Q: A lysine in a strand, flanked by a glutamate and a leucine, marks the site on this bacterial CooT family nickel-binding protein. The binder is an antibody Fv, numbered sequentially along each chain.

Target: MCQSNAYLLDSSGDEKLLMEDVSLITPLPDGEVELVGLFGDRLTIKAGIKEMDLLKHRIIMSGTDS

Starting Fv: VH: QVQLVQSGAEVKKPGASVKVSCKASGYTFTDYYIHWVRQAPGQGLEWMGWINTDSGNTNYAQKFQGRVTMTRDTSISTAYMELSRLRSDDTAVYYCARAPLPDSGFFSKYFDYWGQGTLVTVSS VL: DIQMTQSPSSLSASVGDRVTITCRASQSVVKYLNWYQQKPGKAPKLLIYAASTLQSGVPSRFSGSGSGTDFTLTISSLQPEDFATYYCQQDLLDPLTFGQGTKVEIK

How do they meet?

A: That lysine, target Lys16, lies against VH Phe107 and VL Tyr32 and hydrogen-bonds to the backbone of VL Asp91. Polar binder residues engage target Asp10, Ser11 and Asp14, while hydrophobic ones cover target Leu8, Leu17, Leu18 and Leu43. All structures and binding changes here are computed predictions, not measurements.

Q: What happens with VL Tyr32 to Phe, Asp91 to Glu and Leu92 to Pro?

A: Predicted affinity is far lower. In the parent sequence, Tyr32 hydrogen-bonds to the backbone of target Leu17, and Leu92 rests on target Leu8. Proline may distort CDR-L3, but the design has no reliable pose to confirm that.

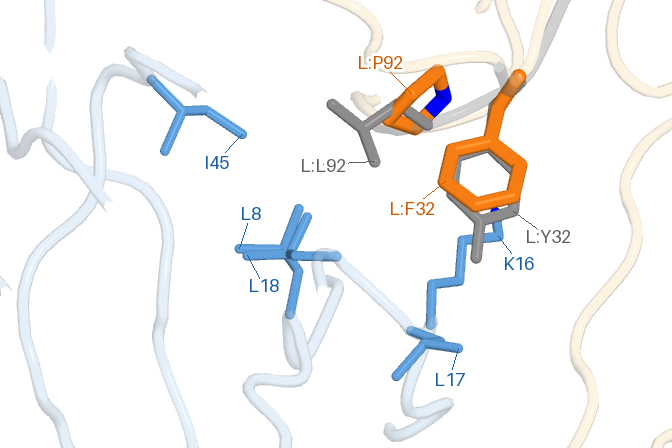
VL Leu92 to Pro and Tyr32 to Phe are overlaid on the parent pose, with old side chains gray, new ones orange and target residues, including Leu8, Lys16 and Leu17, blue. Each close-up shows one of several predicted models, with close polar atoms joined by dashes; the description keeps to bonds found in a majority of the models.

Q: And VH Gly105 to His, with VL Ser28 to His and Leu92 to Tyr?

A: The modelled interaction gets much weaker. Gly105 and Ser28 only graze the target, while Leu92 meets target Leu8. The new rings may crowd the interface, though their placement is uncertain.

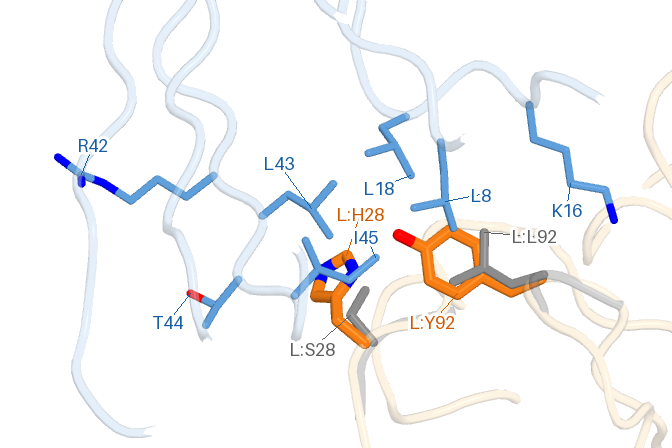
VL Leu92 to Tyr and Ser28 to His are overlaid on the parent pose near target Leu8 and Leu43.

Q: What about VL Ser28 to Phe, Asp91 to Leu and Leu92 to Asn?

A: The predicted effect is strongly negative, and no dependable pose emerges. Polar asparagine plausibly suits target Leu8 less than leucine does, but the mutations cannot be separated.

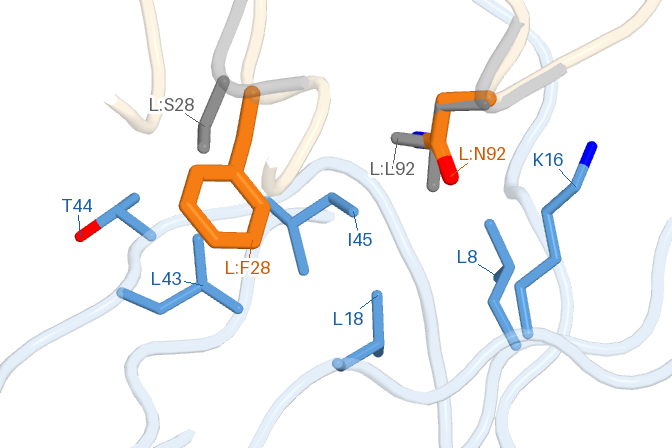
VL Ser28 to Phe and Leu92 to Asn are set on the parent pose near target Leu8 and Leu43.

Q: VL Ser28 to Tyr, Val30 to Phe and Asp94 to Ser?

A: Predicted affinity is much lower. Val30 fits against target Leu18 and Leu43, and Asp94 hydrogen-bonds to target Ser11. Phenylalanine may be too bulky and serine too short, although the new contacts are unresolved.

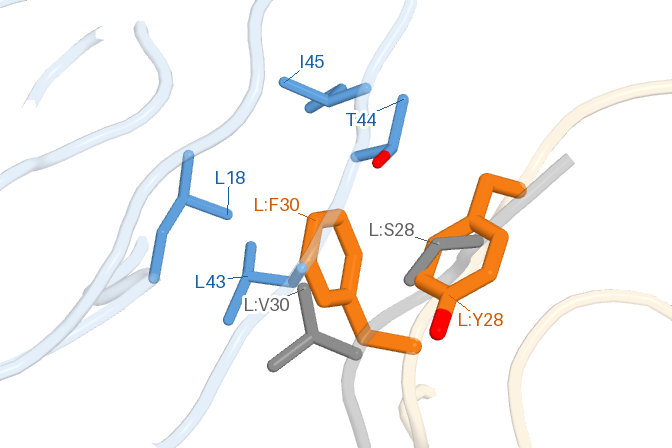
VL Val30 to Phe and Ser28 to Tyr appear with target Leu18 and Leu43.

Q: How do VH Pro102 to Leu, Gly105 to Pro and Phe106 to Tyr fare?

A: The modelled interaction gets stronger, and this becomes the parent sequence. Where glycine only brushes target Leu17, Pro105 nestles against it and forms a backbone-to-backbone hydrogen bond, perhaps because proline stiffens CDR-H3 in a suitable shape. Tyr106 keeps its position's contact with that leucine, while Leu102 gives up target Asp14.

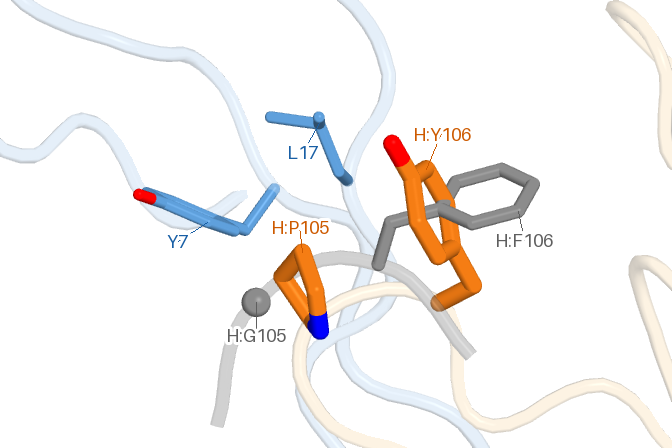
VH Gly105 to Pro and Phe106 to Tyr appear with target Tyr7 and Leu17.

Q: What of VH Ser108 to Thr, with VL Asp91 to Ser and Asp94 to Tyr?

A: This design has a large negative predicted effect. The aspartates hydrogen-bond to target Lys16 and Ser11, the former through its backbone. Replacing them may unsettle CDR-L3, but the pose is too uncertain to tell.

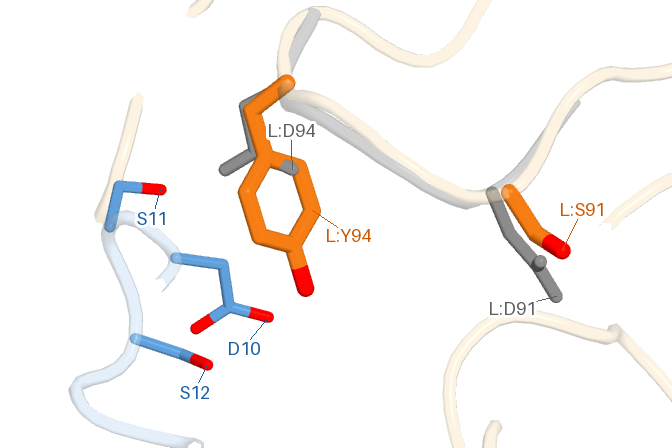
VL Asp94 to Tyr and Asp91 to Ser are overlaid on the parent pose near target Asp10, Ser11 and Ser12.

Q: And VH Pro100 to Glu, Leu102 to Asp and Ser108 to Tyr?

A: Predicted affinity is higher, so all three carry forward. The contacts do not explain it: positions 100 and 102 make no lasting contact, and 108 just skims target Lys16 before and after.

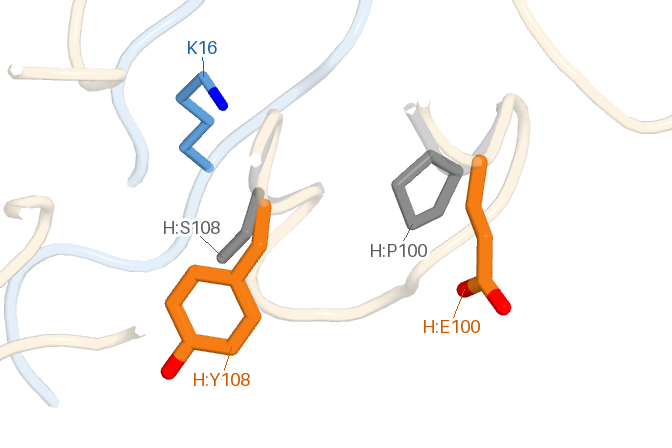
VH Ser108 to Tyr and Pro100 to Glu appear with target Lys16.

Q: VH Pro105 to Lys, Tyr106 to Gln and Phe107 to Trp?

A: The modelled interaction gets far weaker. Positions 105 and 106 both let go of target Leu17, backbone hydrogen bond included, whereas Trp107 still covers target Asp14, Glu15 and Lys16. Losing the hold on the leucine is a likely cause.

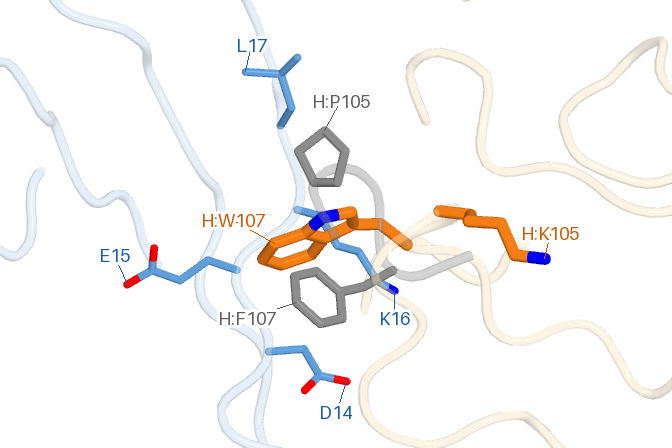
VH Phe107 to Trp and Pro105 to Lys appear with target Asp14 through Leu17.

Q: What about VH Tyr33 to His and Leu101 to Gly, with VL Gln27 to Tyr?

A: Predicted affinity ends up much lower. His33 loses tyrosine's hydrogen bonds to target Ser12 and Asp14, and Gly101 may loosen CDR-H3. Tyr27 reaches target Glu32 as well as Lys46, evidently without compensating.

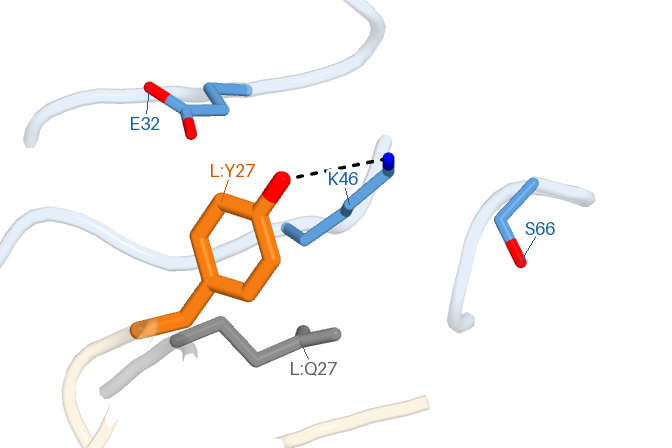
VL Gln27 to Tyr appears with target Glu32 and Lys46.

Q: And VL Val30 to Tyr, Asp91 to Ser and Leu93 to Ile?

A: The predicted effect is sharply negative, with no trustworthy pose. Val30 and Leu93 sit against target Leu43 and Leu8 respectively, and a larger or differently branched side chain may fit poorly there.

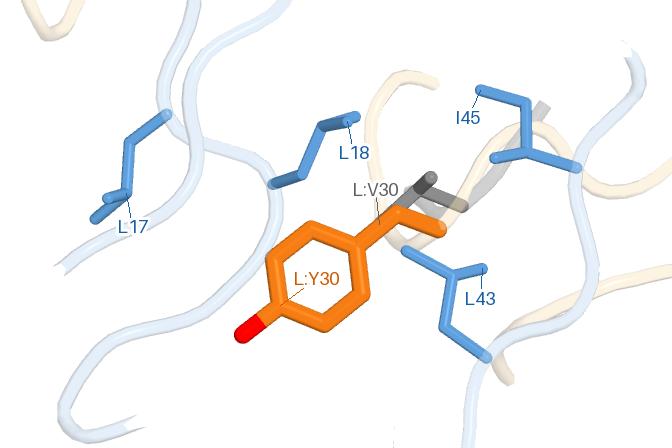
VL Val30 to Tyr appears with target Leu18 and Leu43.

Q: How about VH Tyr33 to Gln and Asn59 to Gln, with VL Tyr32 to Phe?

A: Predicted affinity is about unchanged, and the parent sequence stays. All three positions lose their hydrogen bonds, but Gln59 leans on target Ser12 and Phe32 stays against target Lys16. Those bonds seem dispensable, so their loss alone probably does not explain the earlier drops.

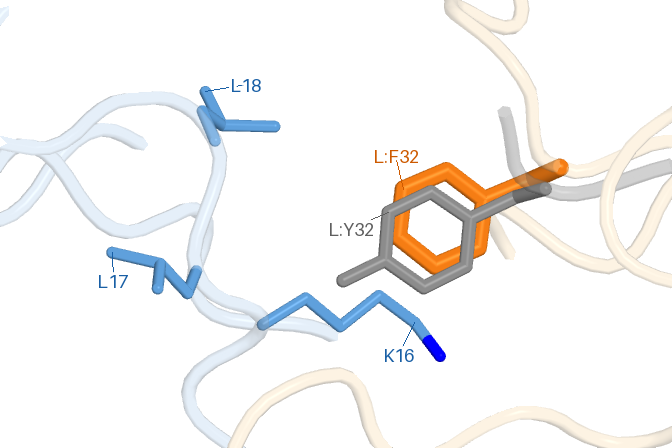
VL Tyr32 to Phe appears with target Lys16, Leu17 and Leu18.

Q: VH Phe107 to Asp, with VL Tyr32 to Trp and Leu93 to Glu?

A: The modelled interaction gets much weaker, and the Fv cannot be placed reliably. Aspartate may be repelled by target Asp14 and Glu15, which Phe107 covers, and glutamate is an unlikely partner for target Leu8.

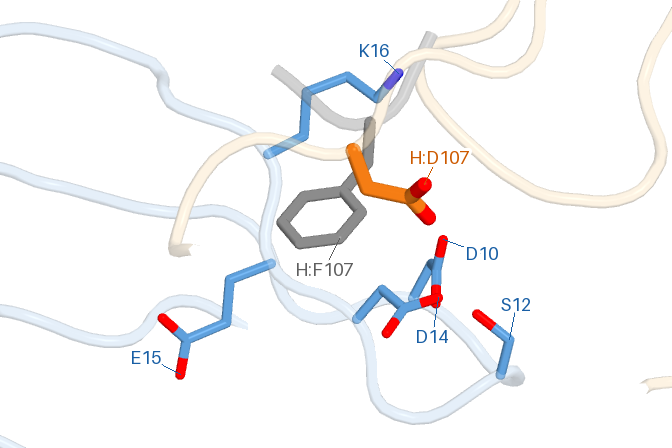
VH Phe107 to Asp appears with target Asp14, Glu15 and Lys16.

Q: What follows from VH Tyr33 to Trp, Ala99 to Leu and Asp103 to Lys?

A: The predicted effect is positive, making this the parent sequence. Trp33 stays against target Ser12 without tyrosine's hydrogen bonds. Leu99 and Lys103 make no persistent contact, but VH Lys109 gains a salt bridge to target Asp10 and a hydrogen bond to target Ser12, so the benefit may be indirect.

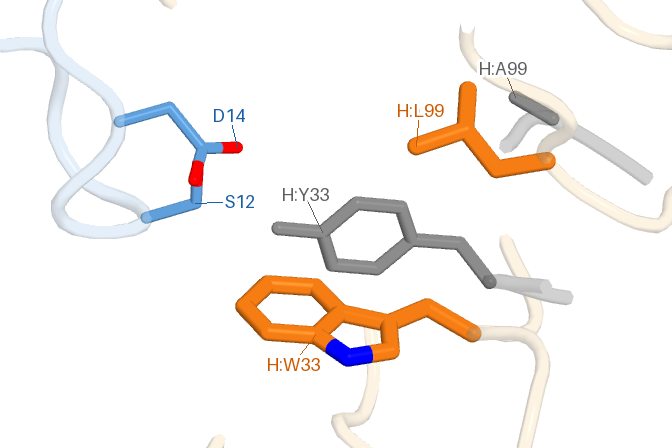
VH Tyr33 to Trp and Ala99 to Leu appear with target Ser12 and Asp14.

Q: And VH Leu101 to Ile and Tyr106 to Leu, with VL Leu93 to Ala?

A: Predicted affinity is far lower. Ala93 no longer reaches target Leu8 or Asp10. Leu106 still touches target Leu17, but VH Pro105 loses its hold there, suggesting that CDR-H3 shifts.

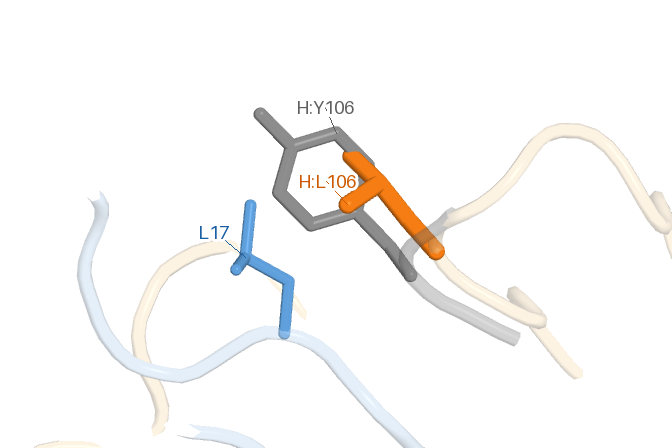
VH Tyr106 to Leu appears with target Leu17.

Q: What about VH Tyr106 to Arg, with VL Ser28 to Leu and Leu92 to Asn?

A: The predicted effect is heavily negative, leaving no credible pose. Tyr106 and Leu92 cover target Leu17 and Leu8, hydrophobic surfaces that probably suit arginine and asparagine less well.

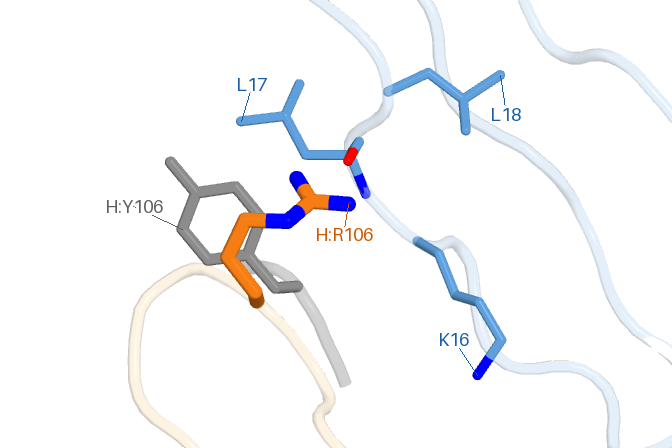
VH Tyr106 to Arg is overlaid on the parent pose near target Lys16, Leu17 and Leu18.

Q: Which design comes out best?

A: The one carrying VH Trp33, Leu99, Glu100, Asp102, Lys103, Pro105, Tyr106 and Tyr108, with VL unchanged. Its predicted affinity is far higher than the starting design's, and its interface is modelled with confidence.

Its sequence: VH: QVQLVQSGAEVKKPGASVKVSCKASGYTFTDYWIHWVRQAPGQGLEWMGWINTDSGNTNYAQKFQGRVTMTRDTSISTAYMELSRLRSDDTAVYYCARLELDKSPYFYKYFDYWGQGTLVTVSS VL: DIQMTQSPSSLSASVGDRVTITCRASQSVVKYLNWYQQKPGKAPKLLIYAASTLQSGVPSRFSGSGSGTDFTLTISSLQPEDFATYYCQQDLLDPLTFGQGTKVEIK

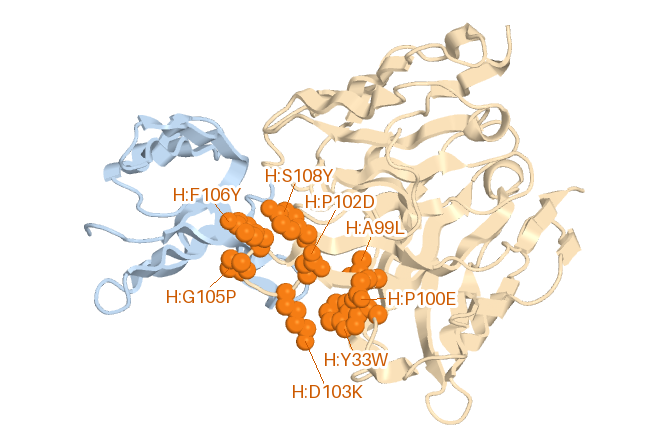
The whole final complex shows the target in pale blue and the binder in pale orange, with side chains that differ from the start as orange spheres.

Q: What does this target want from a binder?

A: The predictions favor rings along the target strand: VH Pro105 and Tyr106 on target Leu17, with a backbone hydrogen bond from the proline, and VH Phe107 and VL Tyr32 against target Lys16. They favor a positive charge, VH Lys109, at target Asp10 and Asp14, and aromatics at VH 33 and 50 beside target Ser12. Aliphatic side chains suit the other leucines, with VL Val30 on target Leu43 and VL Leu92 and Leu93 on target Leu8, while VL Asp91 and Asp94 hydrogen-bond to target Lys16 and Ser11.

They disfavor polar or charged replacements facing the target's leucines, bulky rings at VL 30, and changes across VL 91 to 94. Because the mutations come in groups, each single-position preference remains an inference.